# Fitting a nanobody to a DUF7668 protein

The surface this binder covers spans helices, strands and loops, mixing hydrophobic side chains with polar and charged ones. It belongs to a DUF7668 domain-containing protein from Gammaproteobacteria, and the binder is a 115-residue nanobody. Every structure and binding effect described here is computed rather than measured.

Target sequence: METNSVIKNREAELPIPSKWRSTIAKIVDALVAKDYVLRSVVPNSELRSPDVASQMRSYIEDYGEKLISLSEKCWDSSVYIWQGKDWLALVDLSTDKEEVSDLVMQLSISELEADFKFTVEMVYVP

Starting binder: QVQLQESGGGLVQAGGSLRLSCAASGSVSGMDLLTWYRQAPGKQREWVATMNSDGRIKYASSVEGRFTLSRDNAKNTVYLQMNSLKPEDTAVYYCNLLQGLRFYWGQGTQVTVSS

Co-folded model of the target and the binder:
């Protein structure tokens, strides 16, 4: 139940809420298909700007392992936190060789009337 | 709380060079991820380059080979060396720092490249 709640607390680092997981998984599956521009329609999602596509491609393709759909362990390790205006989510990605890889997808999430908007900011390695 | 201050912007002729600085102050515990962005008037913000905590760097294709990031850990400062500047590089340049699940932004420094 608490994983379904979306919390506005700047001091609380929390697991990704269950209500965001379907959309986040669809975004990741687009990246798995090498659709870095998100040409496939993922509801309420967008890139921050068009250059995010080449930024993500650079990190994902240089990683040296094949990106795959999110594992359940990625939900256990991924977190979100309120930033004061929107939420930050850091989603650990899975590869064919690592159930939880060093690749991280950064999202900003904001409220959109009765739903949420997901903005893809970058993919990086810490 | 971390504050970021960009500096080093200015007016330069095409083909010239500038070095931008992004200095972090306050409660700096480590620069987990530092990114330069730029934004020209009427355009969307554009990714330029990113450096992670162990010093690995990636550049946007539009600047690769011309721009170089470097870091001075003693000063908590990251530099963007911009060579072979083009009018298309004209923009306000912003640095962004990820530290401890928080993003910090500088106020930006103007770069103007005349033809």
């Amino acid at each position: 139940m608490e994983t379904n709640s979306v919390i506005k607390n700047r001091e609380a680092e929390l697991p990704i809420p269950s209500k965001w997981r379907s959309t986040i998984a669809k975004i990741v599956d687009a990246l798995v298909a090498k659709d870095y521009v998100l040409r496939s329609v993922v509801p309420n999602s967008e890139l921050r700007s068009p250059d995010v596509a080449s930024q993500m491609r650079s990190y994902i393709e240089d990683y040296g392992e094949k990106l795959i759909s999110l594992s359940e362990k990625c939900w256990d390790s991924s977190v979100y936190i309120w930033q004061g205006k929107d939420w930050l989510a850091l989603v650990d990605l899975s590869t064919d060789k690592e159930e939880v890889s060093d690749l991280v997808m950064q999202l900003s999430i904001s409220e959109l009337e009765a739903d949420f908007k997901f903005t893809v900011e970058m993919v990086y390695v810490p | 709380q971390v504050q970021l201050q960009e500096s080093g912007g200015g007016l330069v002729q095409a083909g010239g060079s500038l070095r931008l600085s992004c200095a972090a102050s306050g409660s700096v515990s480590g620069m987990d991820l530092l990114t330069w962005y730029r934004q020209a008037p009427g355009k969307q913000r554009e990714w330029v380059a990113t450096m992670n905590s162990d010093g690995r760097i990636k550049y946007a294709s539009s600047v690769e080979g011309r721009f170089t990031l470097s870091r001075d850990n003693a000063k908590n400062t990251v530099y963007l060396q911009m060579n072979s500047l083009k009018p298309e590089d004209t923009a306000v340049y912003y640095c962004n720092l990820l530290q401890g699940l928080r993003f910090y932004w500088g106020q930006g420094t103007q770069v103007t490249v005349s033809s």

Residues are numbered sequentially along each chain, not by an antibody scheme. Each trial mutates the working design, the best binder so far, and is compared with it.

## Trial 1: Leu33Thr

I'm deciding whether to order the Leu33Thr variant. Leu33, in the binder's CDR1 loop, rests against target Met122 and Tyr124. Does the variant bind better or worse?

Prediction: Much worse, with no reliable bound structure. Threonine is shorter and more polar, so it probably covers these hydrophobic side chains poorly.

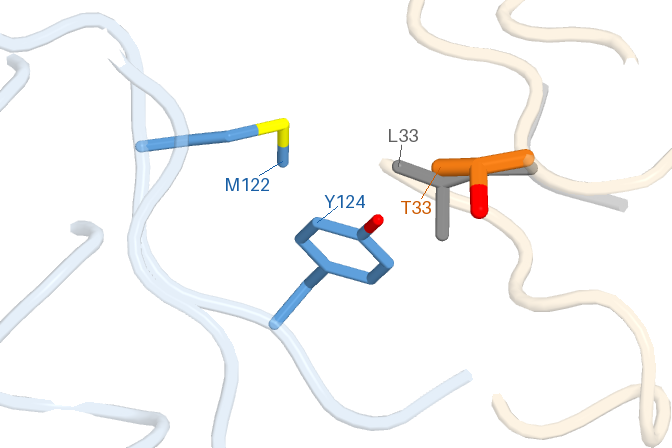
Leu33Thr beside target Met122 and Tyr124, with the old side chain gray, the new one orange and target residues blue. Each close-up shows one of several predicted models, with close polar atoms joined by dashes; some don't hold up in repeat predictions, and the text doesn't count them.

## Trial 2: Lys58Leu

Binder Lys58, in CDR2, lies against target Ser58, Tyr59 and Asp62, hydrogen-bonding to the serine and forming a salt bridge with the aspartate. What does Lys58Leu do to affinity?

Prediction: It lowers it sharply, and the binder's placement becomes uncertain. Leucine can make neither polar interaction, which likely explains the loss.

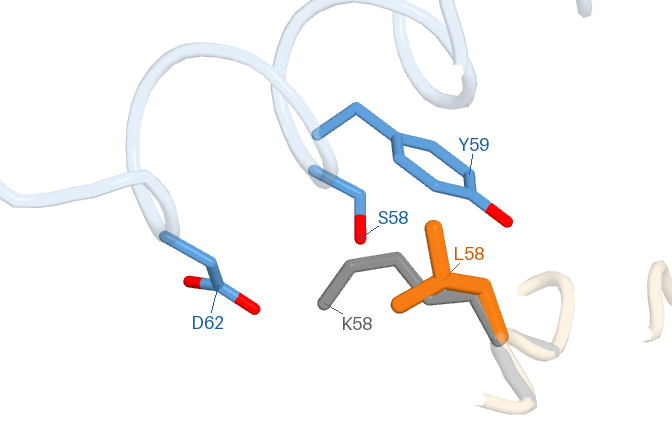
Lys58Leu overlaid on the earlier pose, with target Ser58, Tyr59 and Asp62.

## Trial 3: Lys58Pro

Is Lys58Pro, which replaces the same lysine facing target Asp62, expected to increase affinity?

Prediction: No; a large decrease is expected, and no dependable complex emerges. Like leucine, proline lacks the charged tip that seems to suit this helical surface, and it may also strain the binder's backbone.

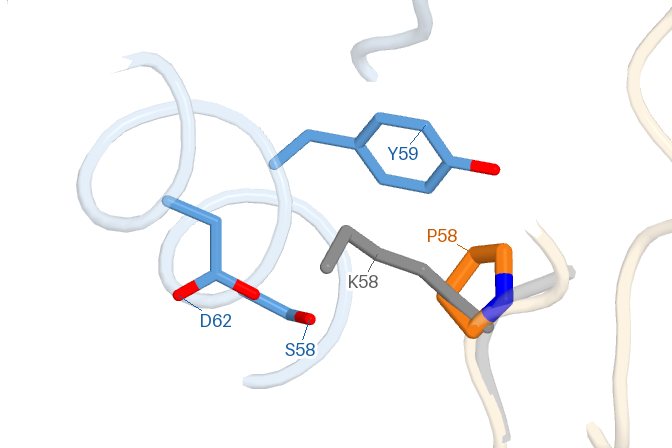
Lys58Pro overlaid on the earlier pose, with target Ser58, Tyr59 and Asp62.

## Trial 4: Leu98Ser and Leu101Asp

In the binder's CDR3, Leu98 touches target Tyr124. Binder Leu101 nestles against target Glu13, Val79 and Leu90, with a backbone hydrogen bond to Gln83. Verdict on Leu98Ser plus Leu101Asp?

Prediction: Strongly detrimental, leaving no clear binding arrangement. Both mutations remove hydrophobic bulk, and aspartate may repel target Glu13, but their effects cannot be separated.

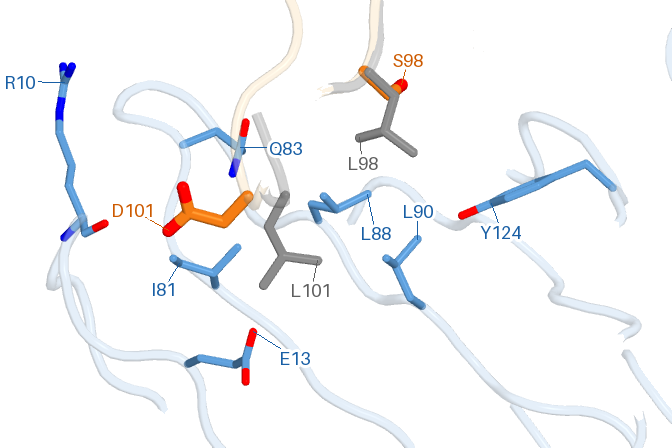
Leu98Ser and Leu101Asp overlaid on the earlier pose, near target Glu13, Gln83, Leu90 and Tyr124.

## Trial 5: Phe103His

I'm considering Phe103His, where the binder's CDR3 meets target Leu88 and Gln106. Does it bind better or worse than the working design?

Prediction: Worse; modelled binding drops. Histidine stays against Gln106 and adds a hydrogen bond to it, but loses Leu88. The new bond apparently does not repay the lost hydrophobic contact.

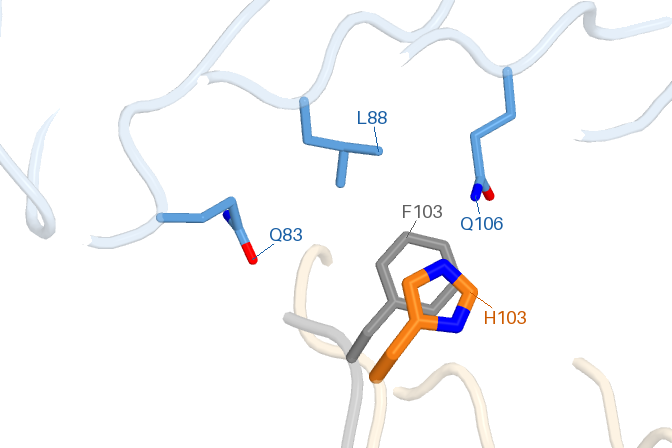
Phe103His with target Gln83, Leu88 and Gln106.

## Trial 6: Arg102Asp

Binder Arg102, in CDR3, hydrogen-bonds to the backbone of target Arg10. What does Arg102Asp do to affinity?

Prediction: It lowers it greatly, and the binder cannot be placed reliably. Short, negative aspartate is probably a poor substitute for a long side chain that donates hydrogen bonds to backbone oxygens.

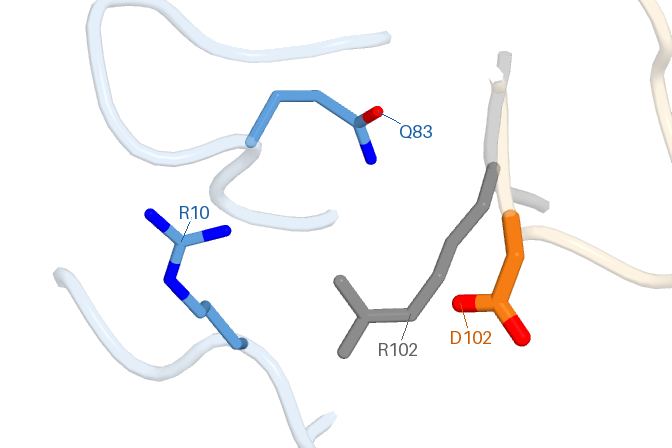
Arg102Asp with target Arg10 and Gln83.

## Trial 7: Leu98Pro

Binder Leu98 leans on target Tyr124. Is Leu98Pro expected to increase affinity?

Prediction: No; a steep decrease is expected, without a trustworthy pose. Proline offers the aromatic ring less surface and may bend CDR3 out of shape.

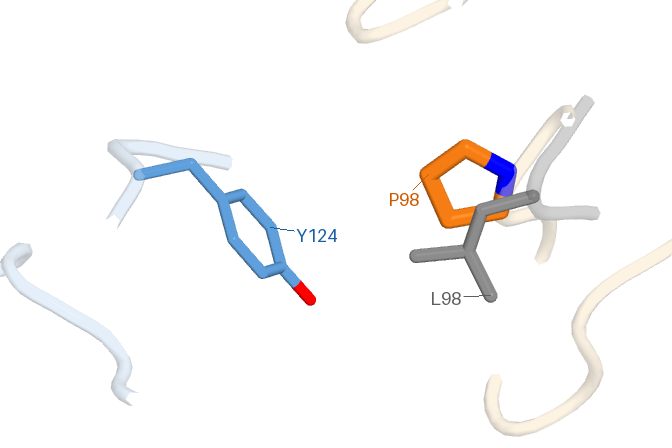
Leu98Pro with target Tyr124.

## Trial 8: Leu33Ala and Leu98Met

Binder Leu33 and Leu98 both touch target Tyr124, and Leu33 also reaches target Met122. Verdict on Leu33Ala with Leu98Met?

Prediction: Highly detrimental, and the bound geometry is unresolved. A small alanine and a flexible methionine may cover this patch less snugly, though this trial cannot assign the loss to either.

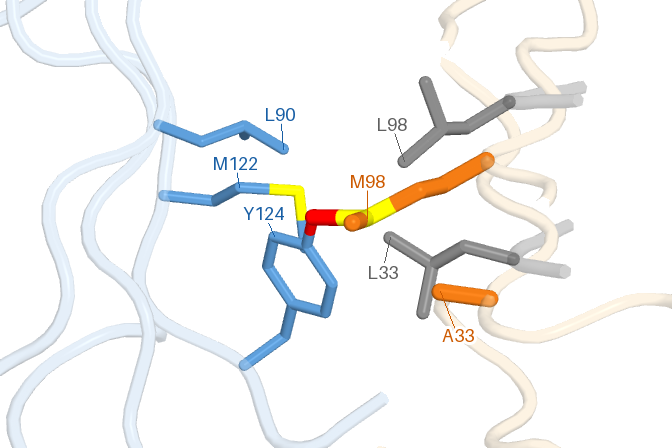
Leu33Ala and Leu98Met with target Leu90, Met122 and Tyr124.

## Trial 9: Leu98Trp

I might order Leu98Trp, which enlarges the binder side chain resting on target Tyr124. Does it bind better or worse?

Prediction: Far worse, with no convincing complex. Tryptophan may be too bulky. Together with the proline result, this suggests that shape matters here as well as hydrophobicity.

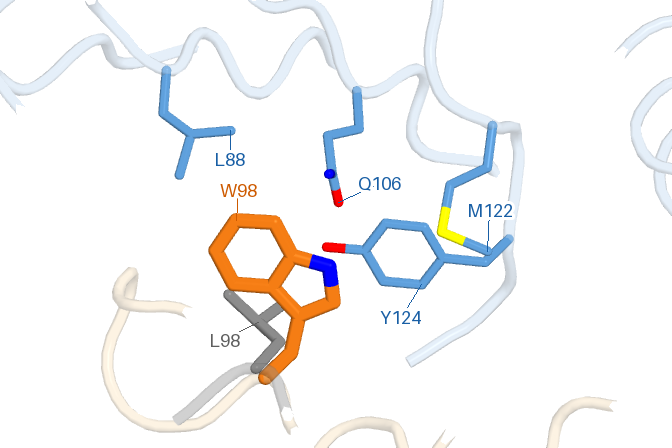
Leu98Trp with target Leu88, Gln106, Met122 and Tyr124.

## Trial 10: Leu33Ala

What does Leu33Ala alone, trimming the binder leucine that touches target Met122 and Tyr124, do to affinity?

Prediction: It lowers it sharply, leaving the binding mode in doubt. As with threonine, lost hydrophobic reach is the likely cause. This mutation could account for trial 8, so the effect of Leu98Met remains unknown.

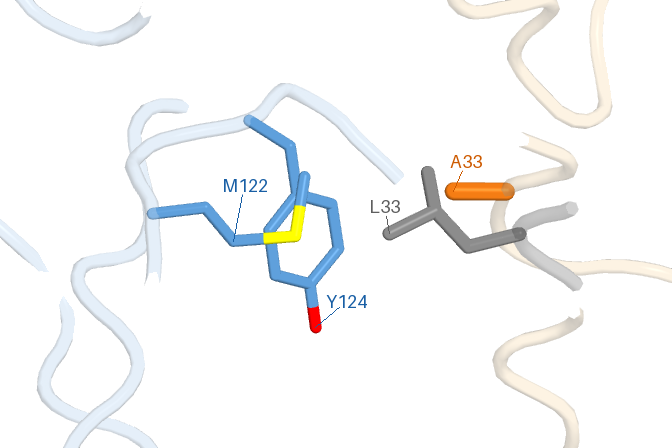
Leu33Ala with target Met122 and Tyr124.

## Trial 11: Arg56Leu

Binder Arg56, in CDR2, only grazes target Val125 and Pro126. Is Arg56Leu expected to increase affinity?

Prediction: Yes, an increase is expected, and Arg56Leu joins the working design. Leucine lightly brushes target Tyr59 and Val125. An uncharged side chain may suit these largely nonpolar neighbours, although such faint contacts explain little.

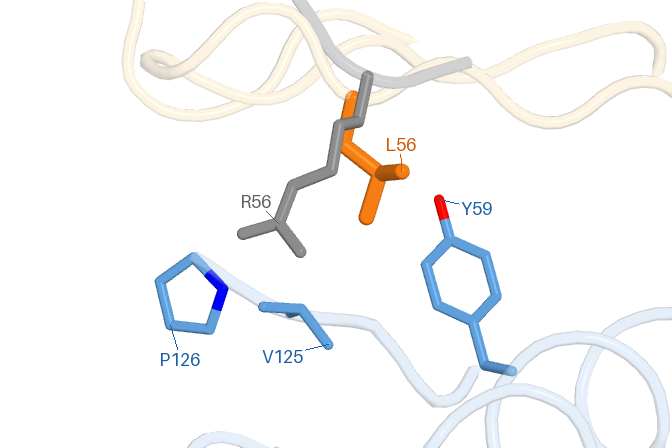
Arg56Leu with target Tyr59, Val125 and Pro126.

## Trial 12: Thr50Gln and Leu101Glu

Binder Thr50, in CDR2, touches target Met122, while binder Leu101 meets target Glu13, Val79, Gln83 and Leu90. Verdict on Thr50Gln plus Leu101Glu?

Prediction: Severely detrimental, with no credible placement. As in trial 4, a negative charge near target Glu13 may be unwelcome, but the longer glutamine could also crowd target Met122.

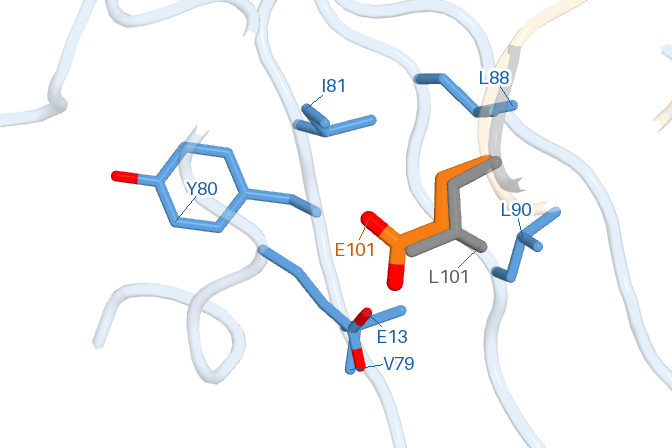
Leu101Glu overlaid on the earlier pose, near target Glu13, Val79, Ile81 and Leu90.

## Trial 13: Phe103Tyr

I'm weighing Phe103Tyr, which adds a hydroxyl to the binder ring lying against target Leu88 and Gln106. Does it bind better or worse?

Prediction: Much worse, and the complex is too uncertain to read contacts from. The hydroxyl may lack a partner in this working design, but that is conjecture.

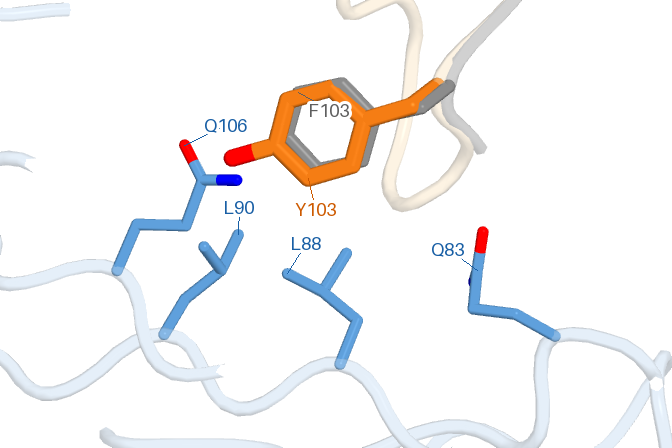
Phe103Tyr overlaid on the earlier pose, with target Gln83, Leu88, Leu90 and Gln106.

## Trial 14: Asn52Leu

Binder Asn52, in CDR2, hydrogen-bonds to the backbone of target Val125 and Pro126 and sits against that proline. What does Asn52Leu do to affinity?

Prediction: It lowers it greatly, and no reliable pose remains. Leucine is similar in size but has no amide, suggesting that the hydrogen bonds matter.

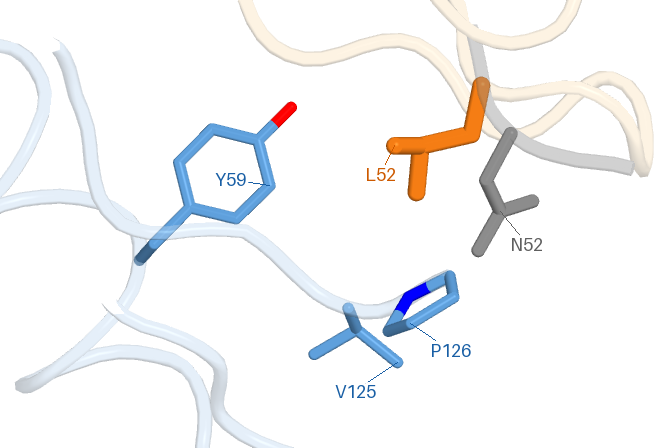
Asn52Leu with target Tyr59, Val125 and Pro126.

## Trial 15: Ser53Lys and Asp54Thr

In the binder's CDR2, Ser53 skims target Pro126, and Asp54 has no lasting target contact. Are Ser53Lys and Asp54Thr together expected to increase affinity?

Prediction: Yes, an increase is expected, and both are carried forward. Neither new residue touches the target consistently. Elsewhere, binder Leu101 gains contact with target Ile81, while binder Leu98 loses target Tyr124. These shifts do not clearly explain the gain. A more positive loop might suit this acidic target, but neither mutation can be credited alone.

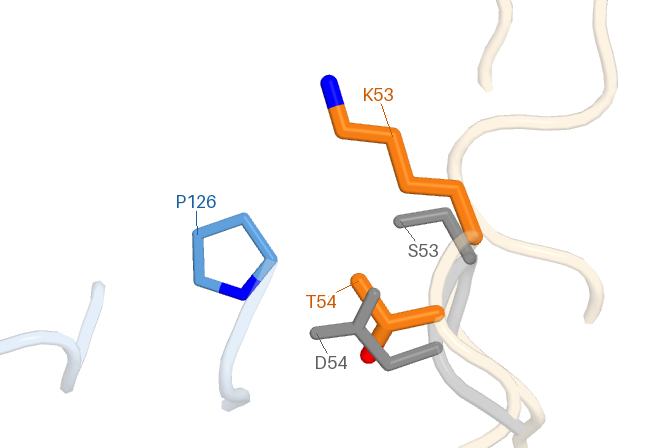
Ser53Lys and Asp54Thr with target Pro126.

## Trial 16: Phe103Tyr

The working design now carries Lys53 and Thr54, and its Phe103 still touches target Leu88 and Gln106. Verdict on Phe103Tyr here?

Prediction: Beneficial, and it is kept. Tyrosine trades the old contacts for a place against target Gln83 and a hydrogen bond to target Asp86, a plausible partner for its hydroxyl. Only the two CDR2 mutations distinguish this from trial 13, so the effect appears to depend on them, though the contacts do not show how.

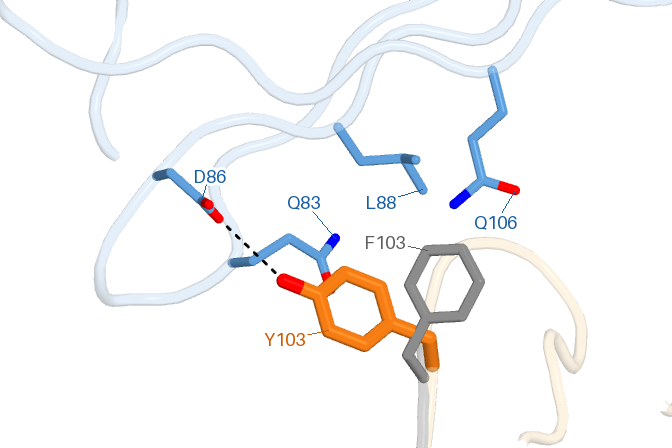
Phe103Tyr with target Gln83, Asp86, Leu88 and Gln106.

## Trial 17: Arg102Gln

Binder Arg102 now lies against target Arg10 and hydrogen-bonds to the backbone of target Arg10 and Trp82. If I order Arg102Gln, should I expect better or worse binding?

Prediction: Far worse. Glutamine keeps only the bond to Arg10. Binder Tyr103 also swaps its bond to target Asp86 for packing and a bond with target Gln106, and binder Leu101 gains target Val79. Arginine's reach and multiple donors probably help position CDR3.

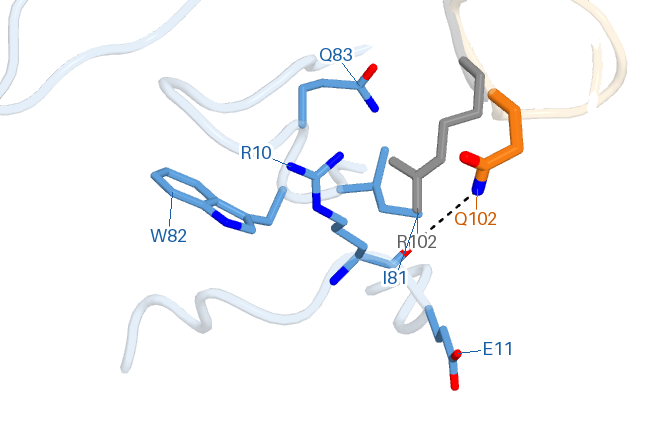
Arg102Gln with target Arg10, Glu11, Ile81, Trp82 and Gln83.

## Trial 18: Leu33Ala

In the current working design, Leu33 rests on target Tyr124. What does Leu33Ala do to affinity here?

Prediction: It lowers it, though less severely than in trial 10. Alanine still touches Tyr124. Binder Lys53 gains target Pro126, binder Leu56 loses target Val125, and binder Leu101 moves from target Ile81 to Val79 and Leu90. The interface seems to resettle without fully replacing leucine's bulk.

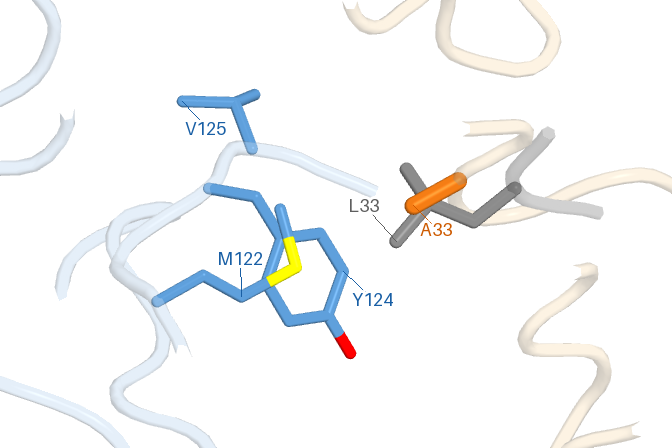
Leu33Ala with target Met122, Tyr124 and Val125.

## The resulting design

The best design comes from trial 16 and carries Ser53Lys, Asp54Thr, Arg56Leu and Phe103Tyr. It is predicted to bind far better than the starting binder, and its interface is modelled with confidence.

Final binder: QVQLQESGGGLVQAGGSLRLSCAASGSVSGMDLLTWYRQAPGKQREWVATMNKTGLIKYASSVEGRFTLSRDNAKNTVYLQMNSLKPEDTAVYYCNLLQGLRYYWGQGTQVTVSS

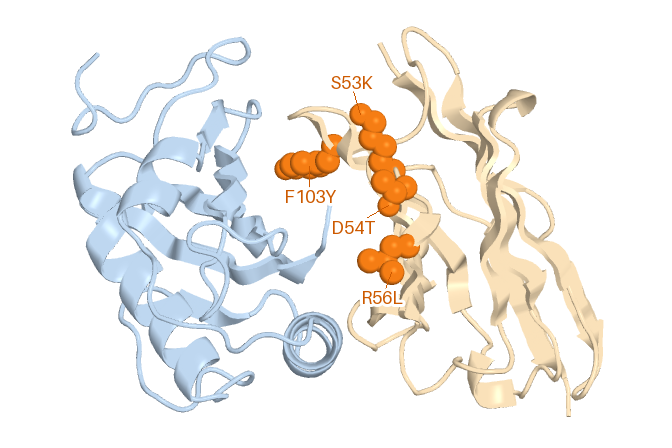
The final complex, with the target pale blue, the binder pale orange and side chains that differ from the start as orange spheres.

## What does this target want from a binder?

The predictions favor leucine at binder positions 33 and 98, against target Tyr124. They disfavor smaller residues at 33 and proline or tryptophan at 98. Binder Leu101, beside target Glu13 and Ile81, also looks worth keeping, although its acidic replacements appear only alongside other mutations.

Three polar binder residues appear to anchor the interface. Lys58 supplies a positive charge for target Asp62, Asn52 an amide for the backbone of target Val125 and Pro126, and Arg102 a long hydrogen-bond donor for the backbone of target Arg10 and Trp82. Every replacement tried at these positions sharply weakens predicted binding. Binder framework residues 44 to 47 also meet the target, around Ser49 to Gln55, but remain untested.

The predicted gains come from the binder's CDR2 edge, with leucine at 56 and the Lys53 and Thr54 pair, and from position 103. There the predictions favor phenylalanine over histidine in the starting binder, and favor tyrosine, reaching target Asp86, only once that CDR2 pair is present.